# Substitutions in a minibinder against inorganic pyrophosphatase

Target, inorganic pyrophosphatase from Geobacillus stearothermophilus: AFENKIVEAFIEIPTGSQNKYEFDKERGIFKLDRVLYSPMFYPAEYGYLQNTLALDGDPLDILVITTNPTFPGCVIDTRVIGYLNMVDSGEEDAKLIGVPVEDPRFDEVRSIEDLPQHKLKEIAHFFERYKDLQGKRTEIGTWEGPEAAAKLIDECIARYNEQK

Starting minibinder, 66 residues: QPPKLSPEGIKEIIEYIATIERAYRKLTAPVTPEVRRTSRYRRKRRRLRRLLRYYRRKLRRALAAQ

Predicted complex (target, then binder):
């Protein structure tokens, strides 16, 4: 039987933040990249998987649905339940989505179909629109399930290891 | 013991190269001198160039093995 991928999500931006925090790995500090230009707020914890490499040259991004917001630099042991495909300026971009392994409120959440569907709409809407006042367009694709997400994670881990 | 890739595997590498090339153009086309000096820009540019070299080499080896 399929087992969901469990990962360590390194969180940059907590749920509800209008601040776009980014970790500067070389200096070991968080920097405020910007306050979002729109009155929009991150709909989930947002960060990345360390030791991964996507085809755009960045680590693989992840969203984590949590009971309460965390903080920049928090690591969350996360069960991955899918990902959102996006197209930004003709370039594919994938955002994983998951839930905390150690929070029993999410024990029954194993795939994107197990979340309230309006939550998925809110997440997609955020990424579609949050750059509107920057004059940038993002095209939202499809939500993919946990098996596809696990394969994507394995690919990005392998790529990271082959490039070192 | 040279590895062989299926036609689907070869097509996948070609698509990866195209994707990385688009990412590289997106990164480099609108850059100012200030942005070019940042460690973030330089690291990402280096990673994309390494990815291109890696997949182009992988493609050459796969085609030679056919």
């Amino acid at each position: 039987a399929f087992e969901n991928k469990i990962v360590e999500a390194f969180i940059e931006i907590p749920t509800g933040s209008q601040n776009k925090y980014e970790f500067d790995k070389e200096r070991g500090i968080f920097k405020l990249d910007r306050v979002l230009y729109s009155p929009m707020f991150y709909p989930a914890e947002y960060g990345y998987l360390q030791n991964t490499l996507a085809l755009d040259g960045d680590p693989l991004d992840i969203l984590v649905i949590t009971t309460n917001p965390t903080f920049p630099g928090c690591v969350i042991d996360t069960r991955v339940i899918g990902y959102l495909n996006m197209v930004d300026s003709g370039e594919e971009d994938a955002k994983l989505i998951g839930v905390p392994v150690e929070d029993p409120r999410f024990d029954e959440v194993r795939s994107i179909e197990d979340l309230p569907q309006h939550k998925l709409k809110e997440i997609a809407h955020f990424f579609e629109r949050y750059k509107d006042l920057q004059g940038k367009r993002t095209e939202i694709g499809t939500w993919e399930g946990p098996e596809a997400a696990a394969k994507l994670i394995d690919e990005c881990i392998a790529r990271y290891n082959e490039q070192k | 013991q040279p590895p062989k890739l299926s036609p689907e595997g070869i097509k996948e590498i070609i698509e990866y190269i195209a994707t990385i090339e688009r990412a590289y153009r997106k990164l480099t086309a609108p850059v100012t001198p200030e942005v070019r000096r940042t460690s973030r820009y330089r690291r990402k540019r280096r990673r994309l160039r390494r990815l291109l070299r890696y997949y182009r080499r992988k493609l050459r080896r796969a085609l030679a093995a056919q």

The site centred on a target loop, L53 to D58, that offered two leucines, exposed backbone and two aspartates. Around it lay a mostly acidic stretch from E22 to E26, another from D88 to E91, and a helix carrying R159, E162 and Q163. The binder met this surface with helices 1 and 3.

All structures and binding effects were computed, and would need confirming by experiment. Each trial was built on, and compared with, the best design so far, called the parent sequence.

## The charged face of helix 3 and its neighbours

Trial 1 made R40->H, replacing an arginine that formed a salt bridge with target E22. When this substitution was introduced, predicted binding weakened. H40 only grazed E22, probably because histidine is shorter and mostly uncharged.

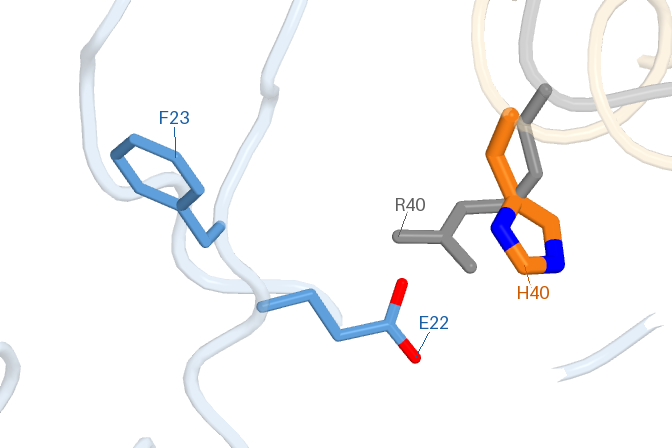
R40->H beside target E22 and F23, with the old side chain in gray, the new one in orange and target residues in blue. Each close-up shows one of several predicted models, with close polar atoms joined by dashes; the text follows the consensus of the predictions, so the two can differ.

Trial 2 made K44->R, where the lysine lay against target D58 and paired with its charge. With this substitution, modelled binding suffered. R44 kept the salt bridge and hydrogen-bonded to the backbone of target D56, but binder K26 lost its bridges to target D88 and E91. The bulkier group may have shifted the binder's seating.

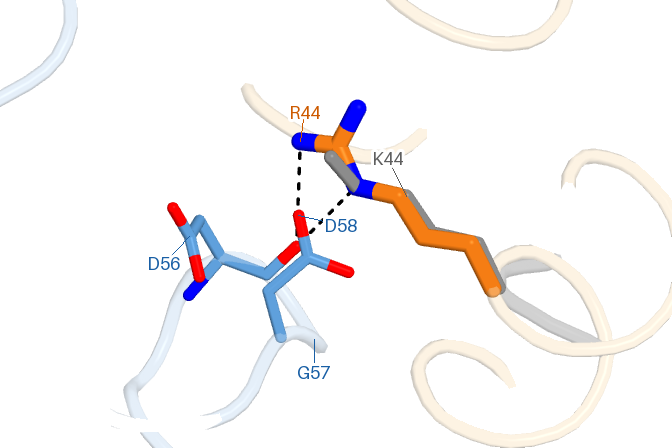
K44->R with target D56, G57 and D58.

Trial 3 combined A23->R/S39->R/R47->S/R50->S. Binder A23 had rested on target D56 and R47 had engaged target G57 and D58, while S39 and R50 skimmed target E26 and Q163, respectively. The change seemed to hurt predicted binding severely. No reliable binding geometry emerged, so the damage could not be traced to particular contacts.

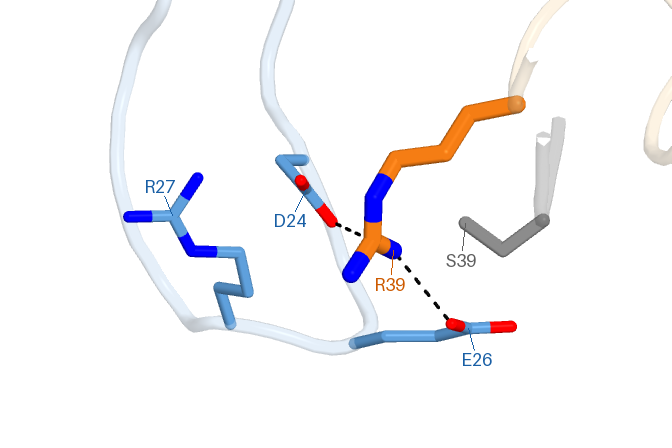
S39->R with target D24, E26 and R27.

Trial 4, R40->S/K44->R/Y55->L, altered the salt-bridge partners of target E22 and D58 and a tyrosine hydrogen-bonded to target R159. With these introduced, computed binding weakened sharply, and the binder could not be placed with confidence. The substitutions may have compounded one another's costs.

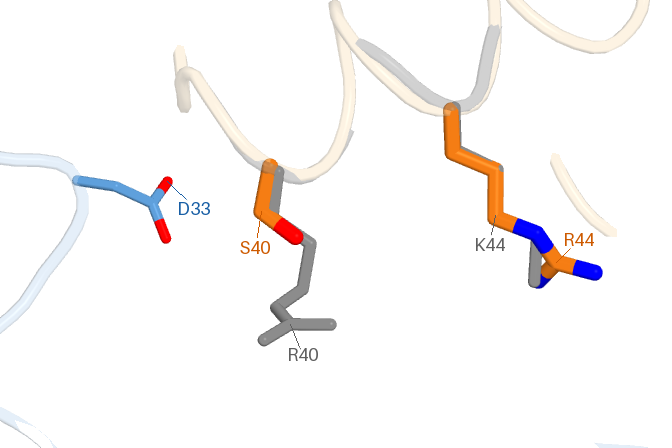
R40->S/K44->R near target D33, with the old binder laid onto the new pose.

## Helices 1 and 3 around target L55 and E26

Trial 5 made Y16->I/I20->A/Y54->Q/Y55->L. Binder Y16 and I20 had covered target L55, while Y54 and Y55 met the target helix. For this combination, predicted binding suffered greatly. The docking was uncertain, although smaller side chains plausibly left both patches poorly covered.

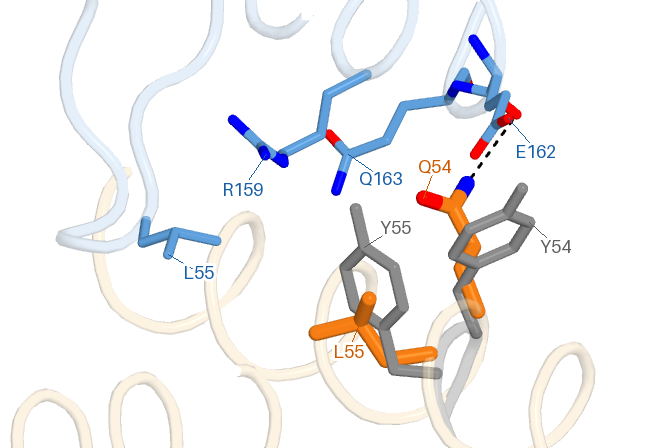
Y54->Q/Y55->L with target L55, R159, E162 and Q163.

Trial 6 made Y16->D/R43->E/R45->D. Binder Y16 had touched target L55, R43 had paired with target E26, and R45 had no stable partner. The change seemed to help modelled binding, and this design became the parent sequence.

D16 still touched target L55 and D45 stayed free. E43 hydrogen-bonded to the backbone of target E26, despite lying near the like charges of D24 and E26. Binder R22 gained a salt bridge to target E91 and S39 a hydrogen bond to target D24, while K26 largely disengaged. Trimming the crowded positive charge of helix 3 may have steadied it, but no substitution could be credited alone.

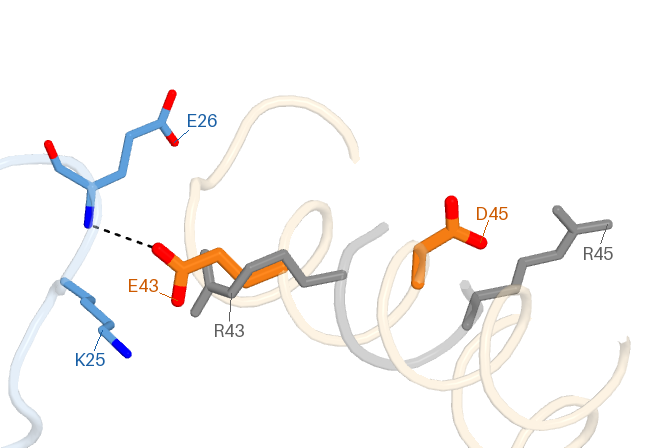
R43->E/R45->D with target K25 and E26.

Trial 7 made R22->K/K26->Q/E43->Y/Y55->E. Binder R22, E43 and Y55 had engaged target E91, E26 and R159, respectively, and K26 had brushed target D88 and S89. Once these were introduced, expected binding weakened greatly. No dependable pose remained to show which substitution mattered.

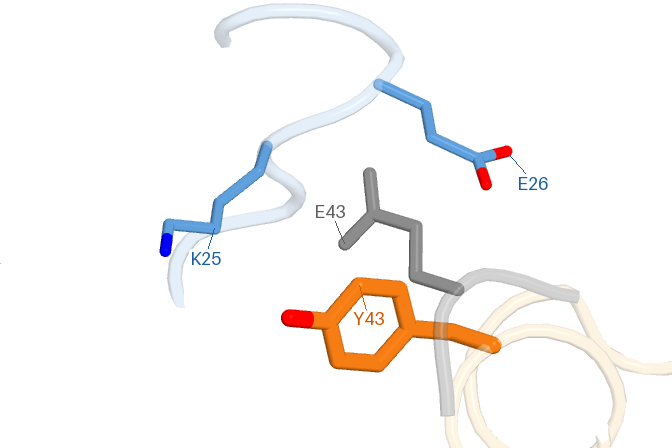
E43->Y with target K25 and E26.

Trial 8 isolated Y55->L. The tyrosine had lain against target L55 and R159 and hydrogen-bonded to the latter. Here, predicted binding suffered. The new leucine made no lasting contact, suggesting that hydrophobicity could not replace the reach of the ring and its hydroxyl. This loss may also have contributed in trials 4 and 5.

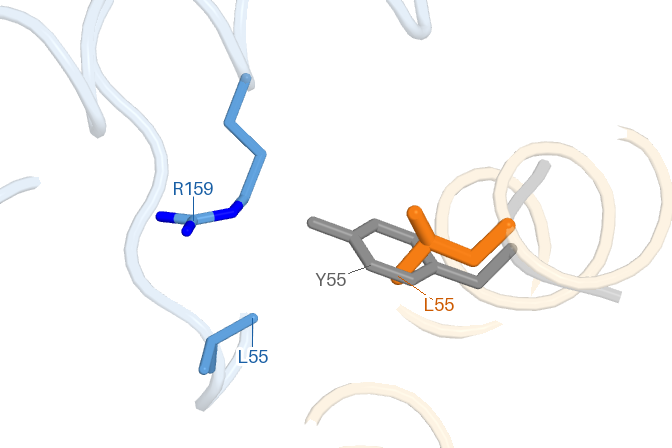
Binder Y55->L with target L55 and R159.

## The interface rim and the scaffold behind it

Trial 9 made R36->E, at a helix 2 position without a stable target contact. When it was introduced, computed binding weakened slightly. E36 was equally unengaged, but binder R40 lost a salt bridge to target D33 and E43 lost its backbone hydrogen bond, so any effect was probably indirect.

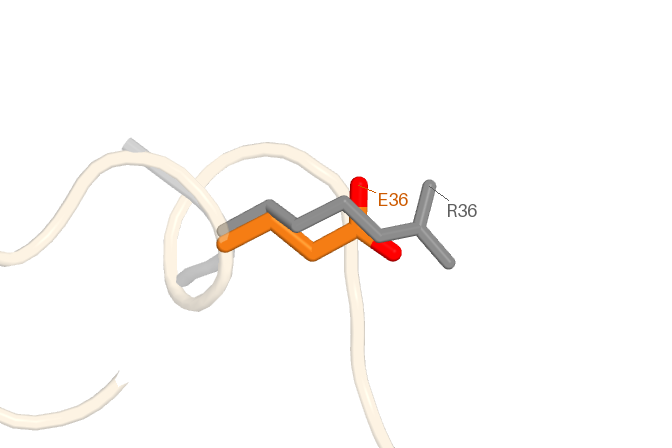
R36->E, with no target residue close enough to draw.

Trial 10 made R42->N/R47->Q/Y54->L. Binder R42 had paired with target E26, R47 had held target G57 and D58, and Y54 had contacted target E162 and Q163. For this set, predicted binding was essentially unaffected, and the parent sequence was retained. N42 lost contact, Q47 hydrogen-bonded to Q163, and L54 preserved the packing. New salt bridges, including binder R46 to target E26 and binder K58 to target E162, may have offset the losses.

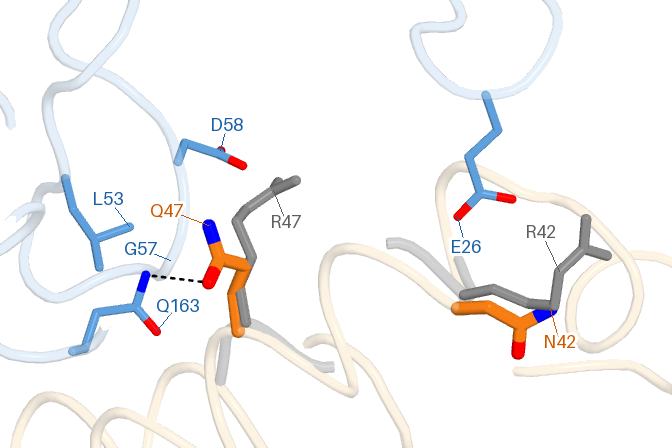
R42->N/R47->Q with target E26, L53, G57, D58 and Q163.

Trial 11, G9->A/K11->R/P30->G/V31->A, changed helix 1 and loop residues that made no persistent target contact. The change seemed to help predicted binding, and all four substitutions were carried forward. The new residues also stayed off the target, and binder Y54 lost its hydrogen bond to target E162, so the contacts did not explain the gain. Alanine favours helices more than glycine does, making a scaffold effect possible.

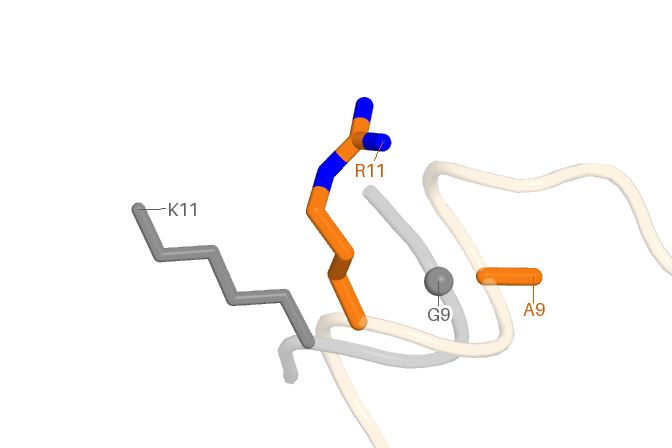
G9->A/K11->R, with no target residue close enough to draw.

Trial 12 made R47->S/R50->E/Y54->F. Binder R47 had bonded to target G57 and D58, R50 had grazed target Q163, and Y54 had lain across E162 and Q163. With these introduced, modelled binding stayed about the same, and they were not kept. S47 retained the hydrogen bond to the G57 backbone, E50 remained marginal, and F54 rested on E162. The salt bridge at position 47 appeared dispensable, although binder R40 may have compensated by switching from target E22 to D58.

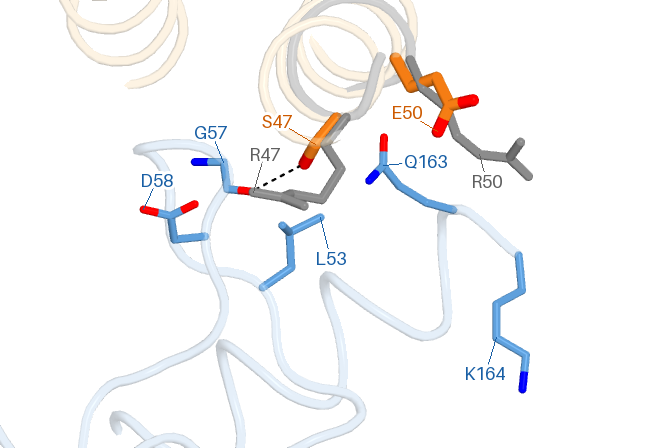
R47->S/R50->E with target L53, G57, D58, Q163 and K164.

Trial 13 made Y54->M alone, again at the contact with target E162 and Q163. As for this substitution, predicted binding was little affected, and the parent sequence stood. Methionine covered the same residues, suggesting that the position needed packing more than an aromatic ring.

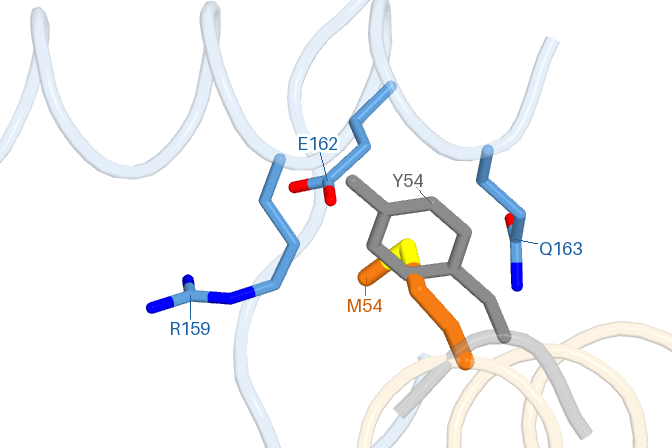
Y54->M with target R159, E162 and Q163.

## The central target loop and its flanks

Trial 14 made D16->L/E43->R/Y54->Q, at residues that touched target L55, target E26 and the target helix, respectively. The change seemed to hurt computed binding badly. Locally the contacts looked reasonable: L16 met L55, R43 paired with E26, and Q54 hydrogen-bonded to target Q163. However, binder R22 lost its hold on target E91. That may have contributed, though it hardly explained so large a decline.

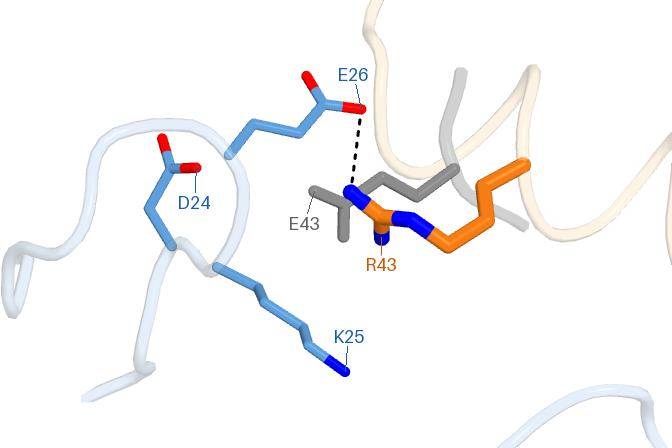
E43->R with target D24, K25 and E26.

Trial 15 made L48->N, replacing a leucine seated on target D56 and G57. When it was introduced, predicted binding weakened. N48 exchanged that packing for a hydrogen bond to the D56 backbone, and binder R22 again parted from target E91. Glycine leaves the loop open to close nonpolar contact, and the new bond probably did not repay the cost of removing an amide from water.

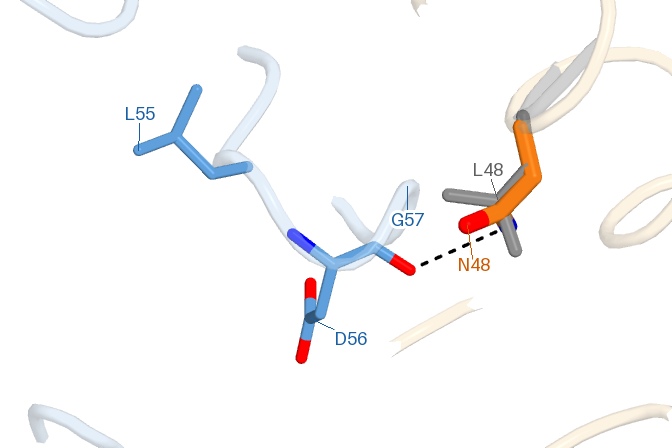
L48->N with target L55, D56 and G57.

Trial 16 made R22->F/A23->K/K44->D/R46->K. Binder R22, K44 and R46 had formed salt bridges with target E91, D58 and E26, respectively, and A23 had sat against target D56. In this case, expected binding suffered heavily, and no trustworthy pose was found. Placing an aspartate opposite D58 and removing the charge opposite E91 were plausible causes.

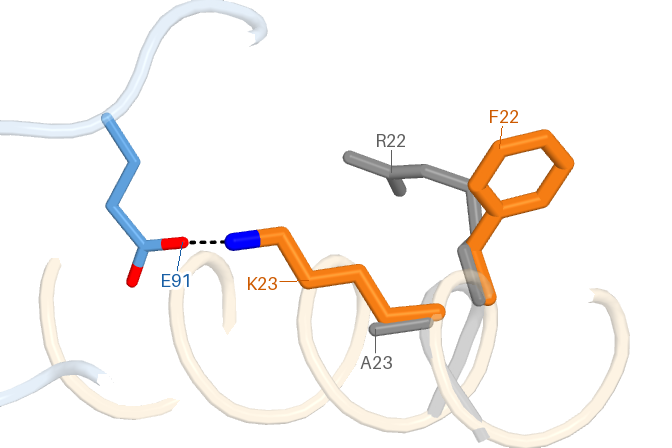
R22->F/A23->K near target E91, with the old binder laid onto the new pose.

Trial 17 made R47->T, removing an arginine that hydrogen-bonded to the backbone of target G57 and paired with D58. The change seemed to help predicted binding, and it entered the parent sequence. T47 nestled against target L53 and G57, while binder E43 gained a salt bridge to target K25 and no longer lay near the like charge of target D24. Threonine's methyl group may have supplied a close fit that serine and glutamine, tested only in combinations, lacked.

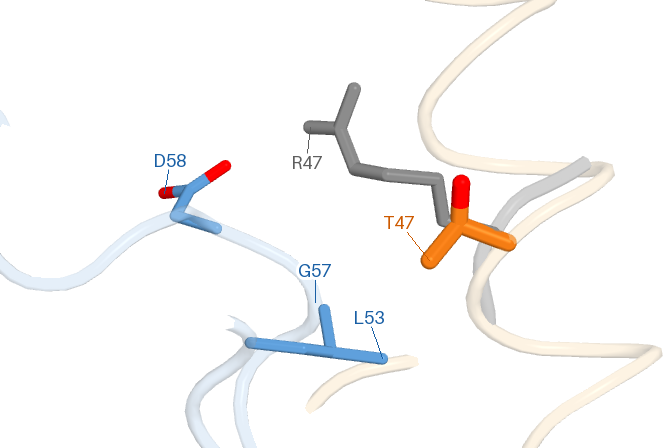
R47->T with target L53, G57 and D58.

Trial 18 made T19->F/K26->N/S39->H/L51->W. Binder T19 had touched target L55, K26 had skimmed target D88 and S89, and S39 had hydrogen-bonded to target D24. L51 had sat among target L53, L55, R159 and Q163. With these introduced, modelled binding weakened drastically. The binder had no convincing placement, possibly because large rings overfilled the space around the target leucines.

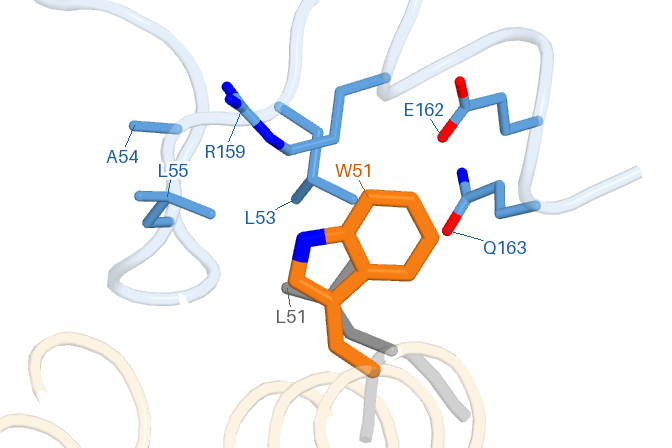
L51->W with target L53, A54, L55, R159, E162 and Q163.

## The whole interface

The best design came from trial 17 and was predicted to bind far better than the start, with a confidently modelled interface. It carried G9->A/K11->R/Y16->D/P30->G/V31->A/R43->E/R45->D/R47->T.

Final sequence: QPPKLSPEAIREIIEDIATIERAYRKLTAGATPEVRRTSRYREKDRTLRRLLRYYRRKLRRALAAQ

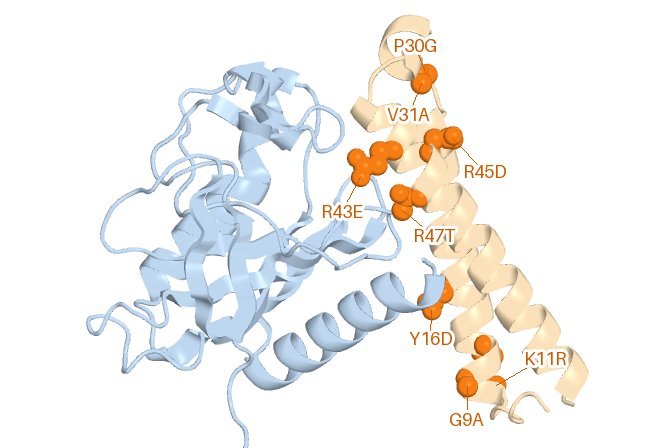
The final complex, with the target in pale blue, the binder in pale orange and side chains that differ from the start as orange spheres.

The predictions favoured compact packing over the central target loop, supplied by binder T19, I20, A23, T47, L48 and L51, with Y55 reaching target R159. Single substitutions supported threonine over arginine at 47, leucine over asparagine at 48, and tyrosine over leucine at 55. Binder position 54 was more permissive, accepting methionine and, in combinations, leucine or phenylalanine.

Around this core, the predictions favoured binder R22, R40 and K44 opposite target E91, E22 and D58, respectively. The acidic site did not call for positive charge everywhere, since the best design paired binder E43 with target K25. The predictions argued against histidine at 40 and even the conservative arginine at 44. Less certainly, because the evidence came from combinations, they also argued against acids at 44 or 55, long basic side chains at 23, glutamine at 54, and large aromatics at 19 or 51.